The starting design was a 63-residue helical minibinder set against a hydrogenase maturation protease from Desulfovibrionaceae. Every structure and binding outcome described here was predicted, and none was measured.

Target sequence: METTGRRYAVVGFGNLFRGDHGVGLCALEALEQAGFGPDVSLEYITGDYRNLMTCLYGADAAVIVQADVVSGRPGEVHSLDLGRFRTLAALDHRLPSRRVALAEMLGIIETAYRLPRELRIVLVDPDPAFDGCGAGLSRAVRRGLRRAVELTASVLERNGAVRQKGCLADRVYRIPWLDMTL

Starting design: MSKESKKLNKQIDKVFKQIKKLKKEKAREIARKLQKKQNPKELDNKEKKAFLKYLKKLLKKAQ

A model of the two together, with the target as the first chain:
């Protein structure tokens, strides 16, 4: 049976018990309700990036969503293509750095297969005042979460993913983890 | 595994046992919130404390 569609992957990376660093995982909860079909896989990753190789395999377009300090303005959302992300990572000398770890894993994956033609890294600035351990997102990052979800959906749609139209609810997302609606 | 980690794991297991005693629909709702998104056994001790607090909150809300 010939499949005629592309395959899309959205990877949410984070830790639900590290405050704003749960934002990528929460984005996937929202995207589960966005009306995309089975050609869009939603991949939850925690801890490290070793499962990323499986998540991206065969994808024509992909989005990785996570928290990262880019501007230092809590809740700000940055959508980077692979080239811009790699430039940002190459300038990062922090130890440890999740940005560098992601860039290194993408390099390893390229030795095994071709990365998706469209690969976006969507980064949400965490609130440093909301650091430490705990479940939940800061107010600023909750606003950033909505924008990250909308940006991700837009990337998928402009790359050909079809979104089933929800009536009045197609822009309303429940986040069961946080007992909230975006 | 440290003494603190083992104690936290026992407390987490105790709360999971209480969750299993809830009405079936409520227990399934909690399981869906947790199941594919974060493995509690991979958490450090500070994160386990946060997980335990969150789990107790879910249980209290479901009762």
């Amino acid at each position: 049976m010939e499949t005629t569609g592309r395959r899309y992957a959205v990877v949410g990376f984070g830790n639900l018990f590290r405050g704003d660093h749960g934002v990528g995982l929460c984005a996937l909860e929202a995207l589960e309700q966005a009306g995309f079909g089975p050609d869009v896989s939603l991949e939850y990753i925690t801890g490290d990036y070793r499962n990323l190789m499986t998540c991206l395999y065969g994808a024509d377009a992909a989005v990785i969503v996570q928290a990262d300090v880019v501007s230092g303005r809590p809740g700000e959302v940055h959508s980077l293509d692979l080239g811009r992300f790699r430039t940002l990572a190459a300038l990062d000398h922090r130890l440890p750095s999740r940005r560098v770890a992601l860039a290194e894993m993408l390099g390893i994956i390229e030795t095994a297969y071709r990365l998706p033609r469209e690969l976006r890294i969507v980064l949400v600035d965490p609130d440093p005042a909301f650091d430490g351990c705990g479940a939940g997102l800061s107010r600023a990052v909750r606003r950033g979460l909505r924008r990250a979800v909308e940006l991700t959906a837009s990337v998928l749609e402009r790359n050909g993913a079809v979104r089933q139209k929800g009536c009045l609810a197609d822009r309303v997302y429940r986040i069961p983890w946080l007992d909230m609606t975006l | 595994m440290s003494k603190e980690s083992k104690k936290l794991n026992k407390q987490i297991d105790k709360v999971f046992k209480q969750i299993k005693k809830l009405k079936k629909e409520k227990a399934r709702e909690i399981a869906r919130k947790l199941q594919k998104k974060q493995n509690p056994k991979e958490l450090d001790n500070k994160e386990k404390k946060a997980f335990l607090k969150y789990l107790k909150k879910l249980l209290k809300k479901a009762q």

The binder met the target with its second and third helices and the loop between them. Its Gln38, Leu43, Ala50, Phe51 and Tyr54 gathered around Phe17 in a target loop, while its Asp44 and Glu47 formed salt bridges with the neighbouring target Arg18. Binder Tyr54 also reached target Trp177 in another loop. Further out, binder Lys37 lay against the target's Glu29 and Tyr44, and binder Lys61 paired with target Asp179.

## Step 1: Glu47Gln

Glu47, in the binder's third helix, hydrogen-bonded to target Asn15 and formed a salt bridge with target Arg18. Relative to the starting design, Glu47Gln greatly weakened the predicted association, so the start remained the parent, the best design so far. The variant could not be placed reliably. Glutamine keeps glutamate's size but lacks its charge, which suggests that the pairing with arginine mattered.

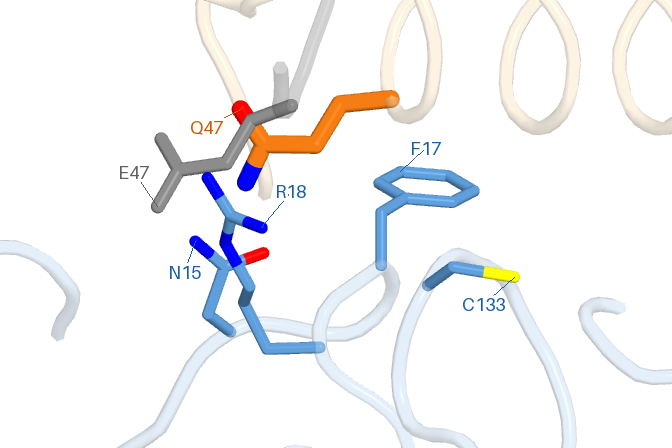
Glu47Gln, with the old side chain in gray, the new one in orange, and target Asn15, Phe17, Arg18 and Cys133 in blue. These views use one predicted model apiece and draw its polar contacts as dashes; the text counts only contacts that most of the models share.

## Step 2: Lys33Val and Glu47Leu

Lys33, in the binder's second helix, only grazed target Pro176 and Trp177, while Glu47 engaged target Asn15 and Arg18. With Lys33Val and Glu47Leu, the modelled complex seemed more loosely bound, and the parent stayed. No dependable binding arrangement emerged. Leucine's side chain offers neither charge nor hydrogen bonds, a plausible cause, although the two substitutions were not separated.

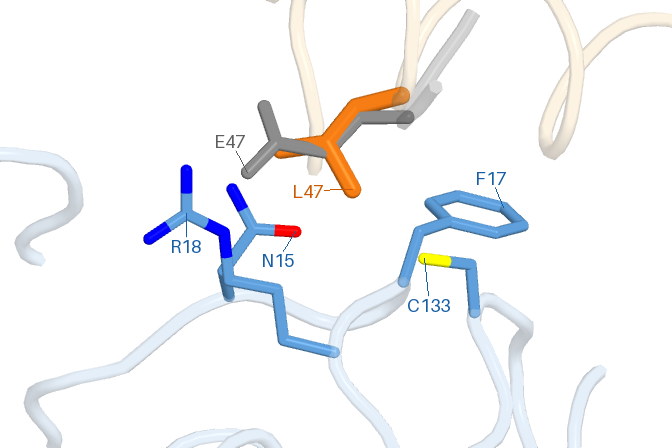
Glu47Leu beside target Asn15, Phe17, Arg18 and Cys133.

## Step 3: Gln38His

The binder's loop residue Gln38 touched target Asn15, Phe17 and Thr46 and hydrogen-bonded to the backbone of target Leu16. According to the prediction, Gln38His made the binder worse at holding the target, and it was dropped. The variant's placement was uncertain. A rigid ring may have fitted this spot less easily than a flexible amide side chain.

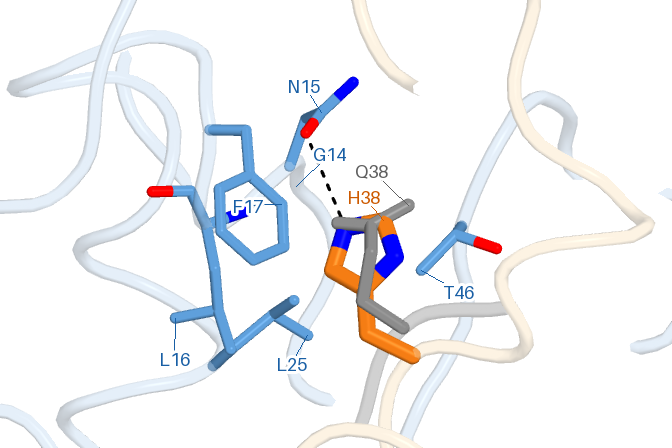
Gln38His among target Asn15, Leu16, Phe17, Leu25 and Thr46.

## Step 4: Glu47Tyr

Glu47Tyr put an aromatic residue where the binder's glutamate had met target Asn15 and Arg18. Relative to the parent, it sharply weakened the computed association and was discarded. The prediction settled on no trustworthy arrangement. Tyrosine can hydrogen-bond, but it probably could not make up for the missing negative charge, and its bulk may have added to the problem.

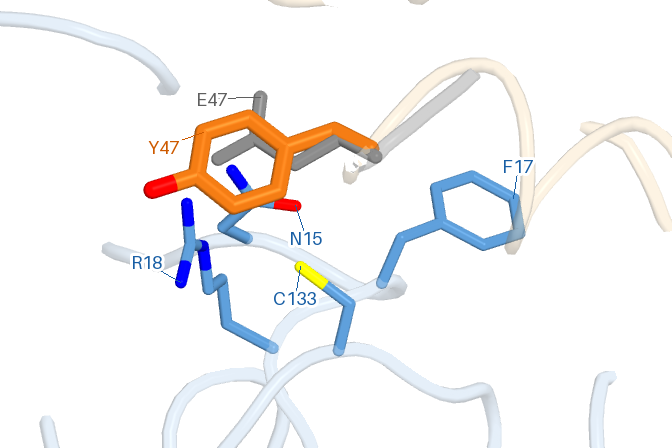
Glu47Tyr laid onto the parent's pose, with target Asn15, Phe17, Arg18 and Cys133.

## Step 5: Lys36Glu and Ala50Pro

The binder's Lys36, in the second helix, brushed target Tyr44, and its Ala50, in the third, rested on target Phe17 and Cys133. With Lys36Glu and Ala50Pro, the predicted complex seemed far more loosely bound, and neither was kept. The binder had no reliable position. Proline lacks the backbone NH that a helix needs and may have distorted this one, though the charge reversal could also have contributed.

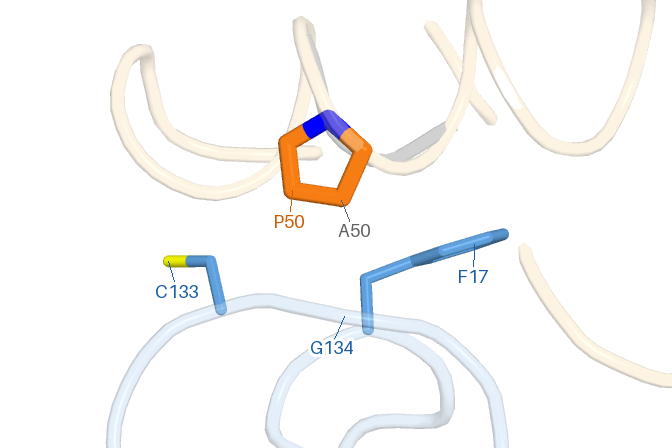
Ala50Pro superimposed on the parent's pose, near target Phe17, Cys133 and Gly134.

## Step 6: Leu43Met and Asp44Glu

In the binder's loop, Leu43 leaned on target Phe17 and Asp44 paired with target Arg18. The prediction was that Leu43Met and Asp44Glu together made the binder worse at holding the target, so the parent stood. Both new residues kept those contacts, and binder Gln38 even gained a hydrogen bond to target Asn15. The contacts did not explain the decline.

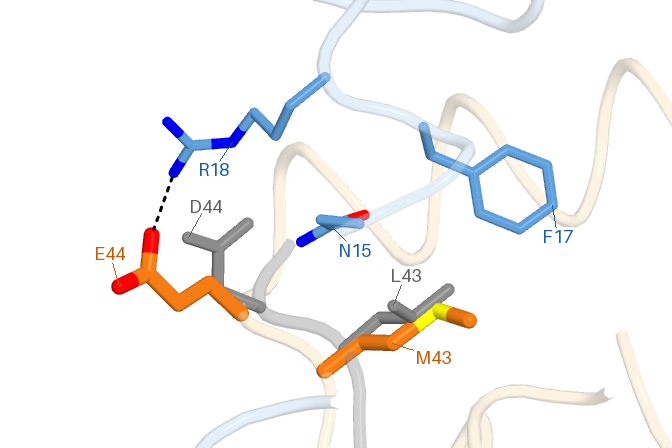
Leu43Met and Asp44Glu with target Asn15, Phe17 and Arg18.

## Step 7: Lys33Ser

Lys33Ser shortened the second-helix residue that had skimmed target Pro176 and Trp177. Compared with the parent, it strengthened the predicted association, and the variant became the new parent.

Ser33 itself made only faint contact with target Glu29. Elsewhere, binder Lys26 met target Leu182, and binder Tyr54 and Lys57 met target Met180, while binder Lys61 lost its salt bridge to target Asp179. Removing a long, little-used side chain may have let the helices settle against the target's C-terminal stretch.

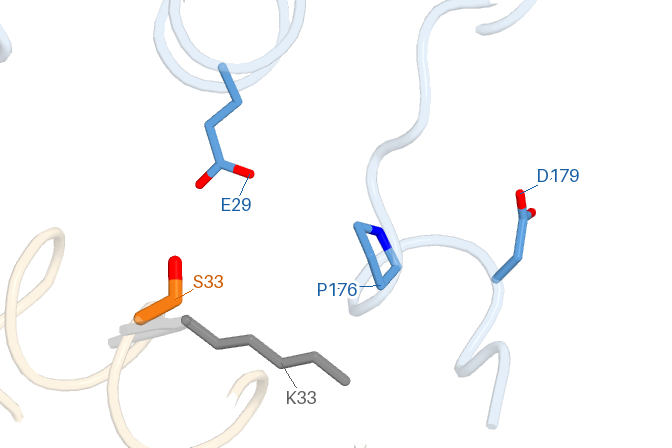
Lys33Ser near target Glu29, Pro176 and Asp179.

## Step 8: Leu34Tyr

Leu34, in the parent's second helix, sat against target Phe17 and Trp177. With Leu34Tyr, the modelled complex seemed more loosely bound, and the substitution was set aside. Tyr34 kept those partners and added target Leu16, and binder Leu43 regained contact with target Phe17. However, binder Lys26, Ala50 and Tyr54 lost target Leu182, Phe17 and Met180, respectively. The larger ring may have made room for itself at their expense.

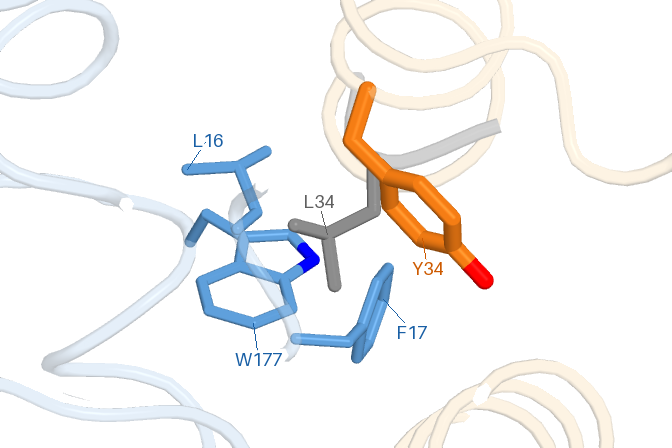
Leu34Tyr with target Leu16, Phe17 and Trp177.

## Step 9: Leu34Met and Leu43Phe

Binder Leu34 contacted target Phe17 and Trp177, whereas Leu43 in the binder's loop only just reached target Asn15 and Phe17. According to the prediction, Leu34Met and Leu43Phe made the binder better at holding the target, and both were carried forward.

Met34 nestled against target Leu16, Phe17 and Trp177, and Phe43 against target Phe17. Target Trp177 gained a hydrogen bond with binder Ser33 and contact with binder Lys37, and binder Glu42 paired with target Arg50. Binder Lys26, Ile30 and Lys37 gave up packing with target Leu182, Trp177 and Glu29, respectively. A pliable methionine and an added aromatic ring plausibly covered the hydrophobic patch better, but neither could be credited alone.

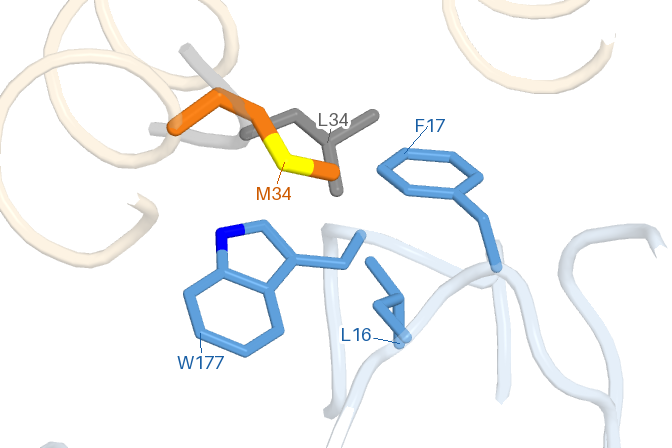
Leu34Met with target Leu16, Phe17 and Trp177.

## Step 10: Lys26Glu and Glu42Asp

The binder's Lys26, in the second helix, had no consistent partner, and its loop residue Glu42 formed a salt bridge with target Arg50. Relative to the parent, Lys26Glu and Glu42Asp left the predicted association about the same and were not adopted. Asp42 kept the bridge, Glu26 formed one with target Arg174, and binder Ile30 regained target Trp177. Peripheral ion pairs compete with water, which may be why the new one added little.

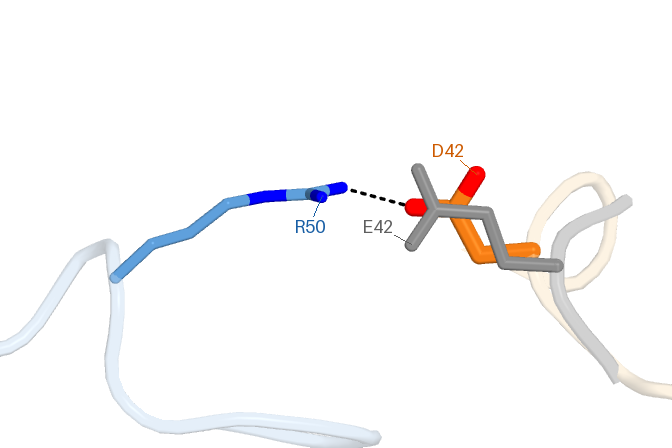
Glu42Asp beside target Arg50.

## Step 11: Ile30Ser and Glu42Asp

Ile30, in the binder's second helix, rested on target Pro176, and binder Glu42 paired with target Arg50. With Ile30Ser and Glu42Asp, the computed complex seemed much more loosely bound, and the parent was retained. Neither new residue held a lasting contact. Since Asp42 had reached target Arg50 in the previous step, losing the isoleucine may have loosened the fit enough to put the shorter acid out of range.

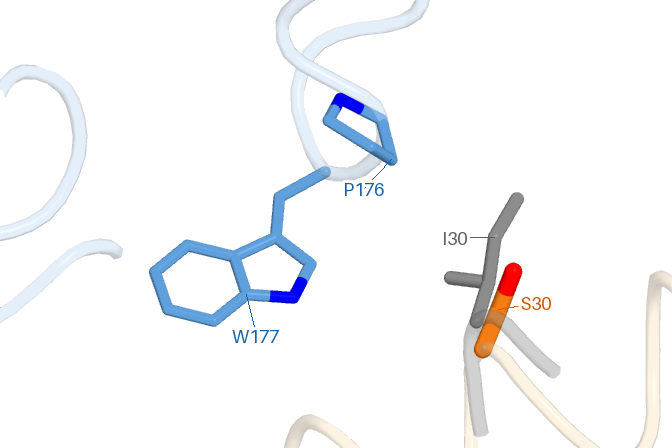
Ile30Ser near target Pro176 and Trp177.

## Step 12: Lys26Glu

Lys26Glu alone reversed the charge of a binder residue that lacked a regular target partner. By the prediction, it made the binder no better or worse at holding the target, and lysine stayed. This time Glu26 found no persistent partner either, although binder Phe43 picked up target Thr46. The charge at position 26 appeared to matter little.

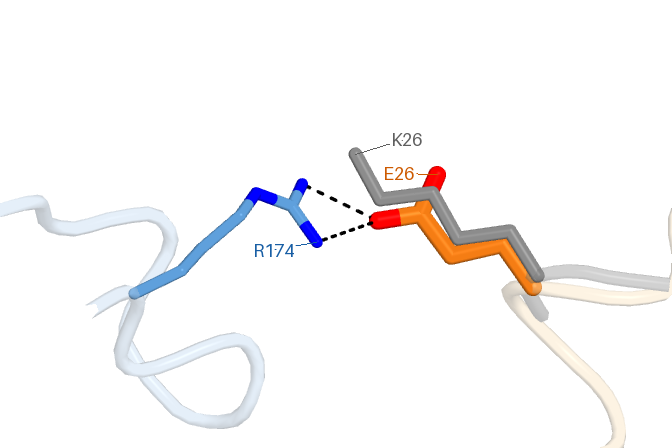
Lys26Glu and target Arg174.

## Step 13: Ile30Ser

Ile30Ser alone replaced the binder side chain lying against target Pro176. Relative to the parent, it weakened the modelled association and was not kept. Ser30 made only glancing contact with target Pro176 and Trp177, probably being too small and polar to cover their rings. The loss was smaller than in step 11, suggesting that Glu42Asp carried a cost once the isoleucine was gone.

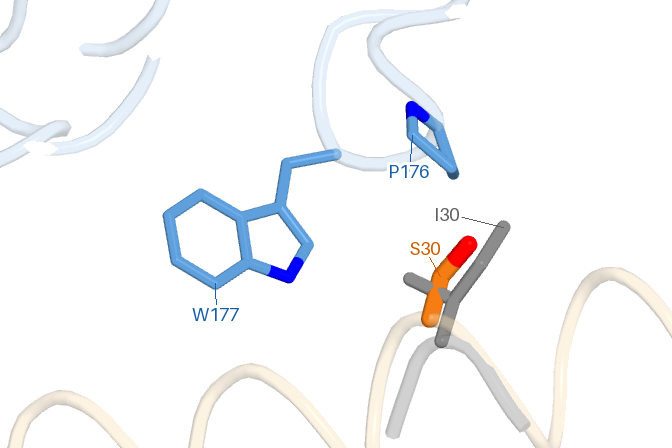
Ile30Ser with target Pro176 and Trp177.

## Step 14: Phe51Leu

Phe51, in the binder's third helix, was part of the cluster around target Phe17. With Phe51Leu, the predicted complex seemed more tightly bound, and this variant became the parent. Leu51 touched the same target residue, so the contacts offered no explanation. A smaller hydrophobic side chain may simply have fitted more comfortably in a cluster that now included binder Phe43.

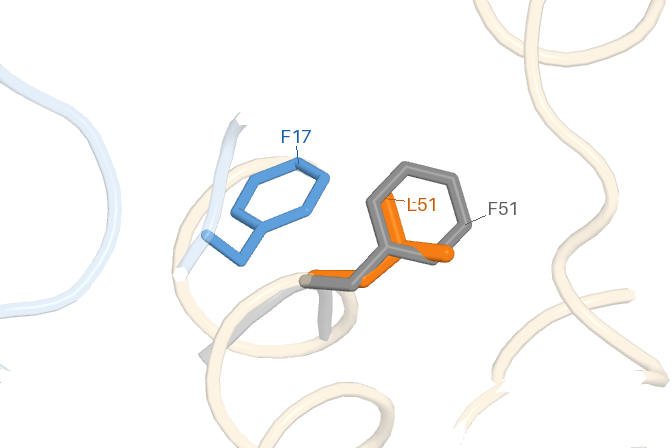
Phe51Leu beside target Phe17.

## Step 15: Gln38Tyr

In this parent, the binder's loop residue Gln38 lay against Leu25 in a target helix. According to the prediction, Gln38Tyr made the binder far worse at holding the target, and it was rejected.

Tyr38 touched target Leu16, Leu25 and Tyr44 and hydrogen-bonded to target Glu29, while binder Lys26, Ile30 and Phe43 gained target Leu182, Trp177 and Thr46, respectively. Yet binder Ser33 and Lys37 lost their hold on target Trp177, and binder Met34 lost target Leu16. The ring may have displaced interactions worth more than those it made.

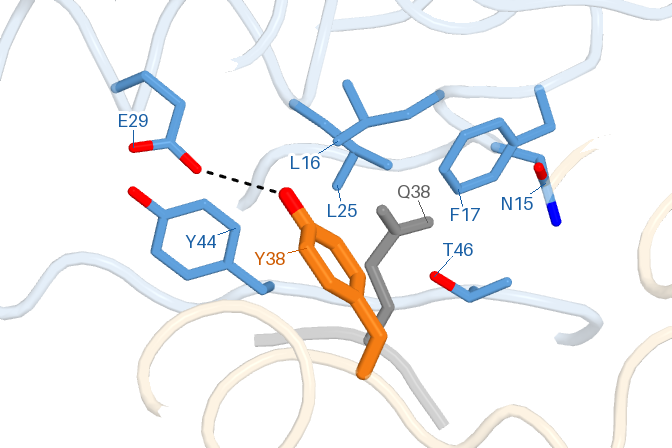
Gln38Tyr among target Leu16, Phe17, Leu25, Glu29 and Tyr44.

## Step 16: Glu47Asn

Binder Glu47 still lay against target Asn15 and Arg18, with a hydrogen bond to the first and a salt bridge to the second. Relative to the parent, Glu47Asn greatly weakened the predicted association, and glutamate stayed. Asn47 kept the hydrogen bond but lost the arginine, and the binder shifted. Its Ser33 and Lys37 let go of target Trp177, and its Met34 of target Leu16. Together with the earlier substitutions here, this suggested that the salt bridge positioned the whole interface.

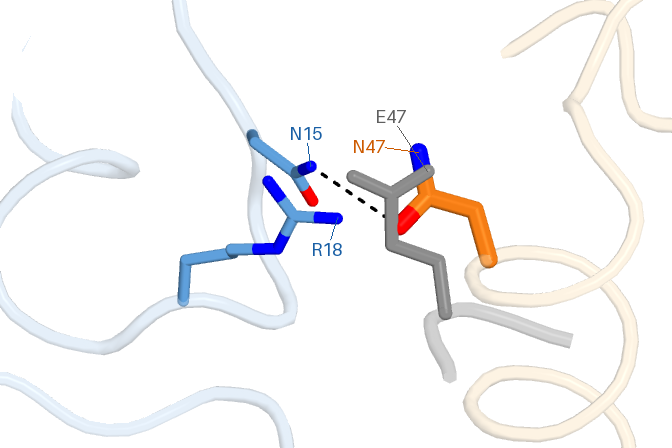
Glu47Asn with target Asn15 and Arg18.

## Step 17: Gln38Leu

Gln38Leu put a nonpolar side chain at the binder loop position that touched target Leu25. With it, the modelled complex seemed about as tightly bound, and the parent was kept. Leu38 met target Leu16 and Trp177, and binder Lys26, Phe43 and Tyr54 gained target Leu182, Thr46 and Met180, respectively. Binder Met34, however, lost target Leu16 and Phe17. Gains and losses may have cancelled, and the position seemed more sensitive to shape than to polarity.

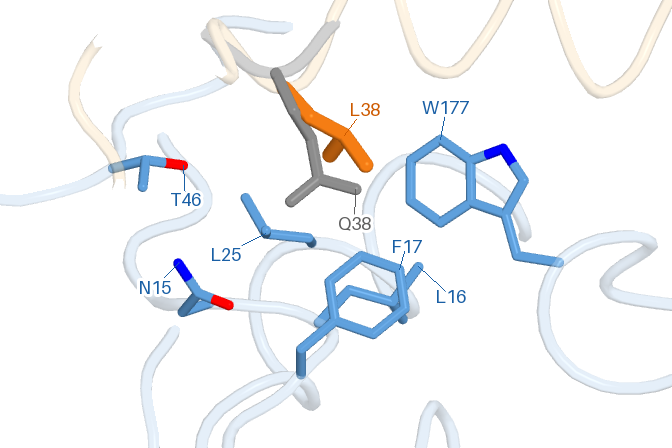
Gln38Leu among target Leu16, Phe17, Leu25 and Trp177.

## The final design and what the target wants

The best design came from step 14 and carried Lys33Ser, Leu34Met, Leu43Phe and Phe51Leu. It was predicted to hold the target far better than the starting design.

Final design: MSKESKKLNKQIDKVFKQIKKLKKEKAREIARSMQKKQNPKEFDNKEKKALLKYLKKLLKKAQ

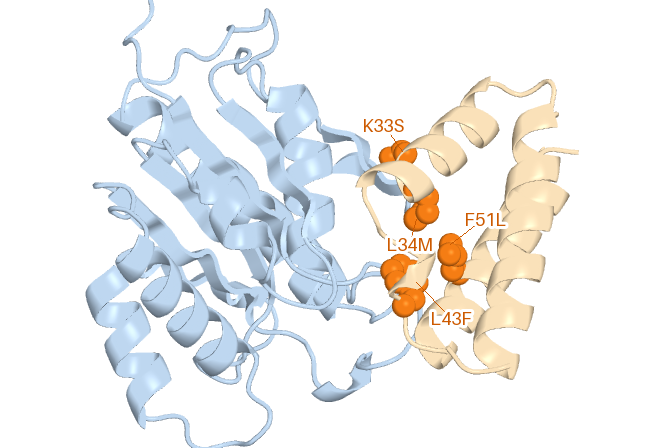
The final complex, with the target in pale blue, the binder in pale orange and the side chains changed from the start as orange spheres.

The predictions favored glutamate at binder position 47, facing target Asn15 and Arg18; every variant with a neutral residue there fared worse. Binder Asp44 and Glu42 supplied further acids for target Arg18 and Arg50. Around target Phe17, the preferred surface was largely hydrophobic, made of binder Met34, Phe43, Ala50, Leu51 and Tyr54, the last also hydrogen-bonding to the backbone of target Trp177. Along the binder's second helix, the models favored nonpolar Ile30 against target Pro176 and a small serine at 33, which came to hydrogen-bond with target Trp177. Binder position 26 accepted either charge, although Lys26 paired with target Asp179 in the final model.

The predictions argued against rings at binder position 38, tyrosine at 34, serine at 30 and, less certainly, proline at 50. Extra contacts from a bulkier side chain were a poor guide to predicted binding when they came at the cost of the existing fit around target Leu16, Phe17 and Trp177.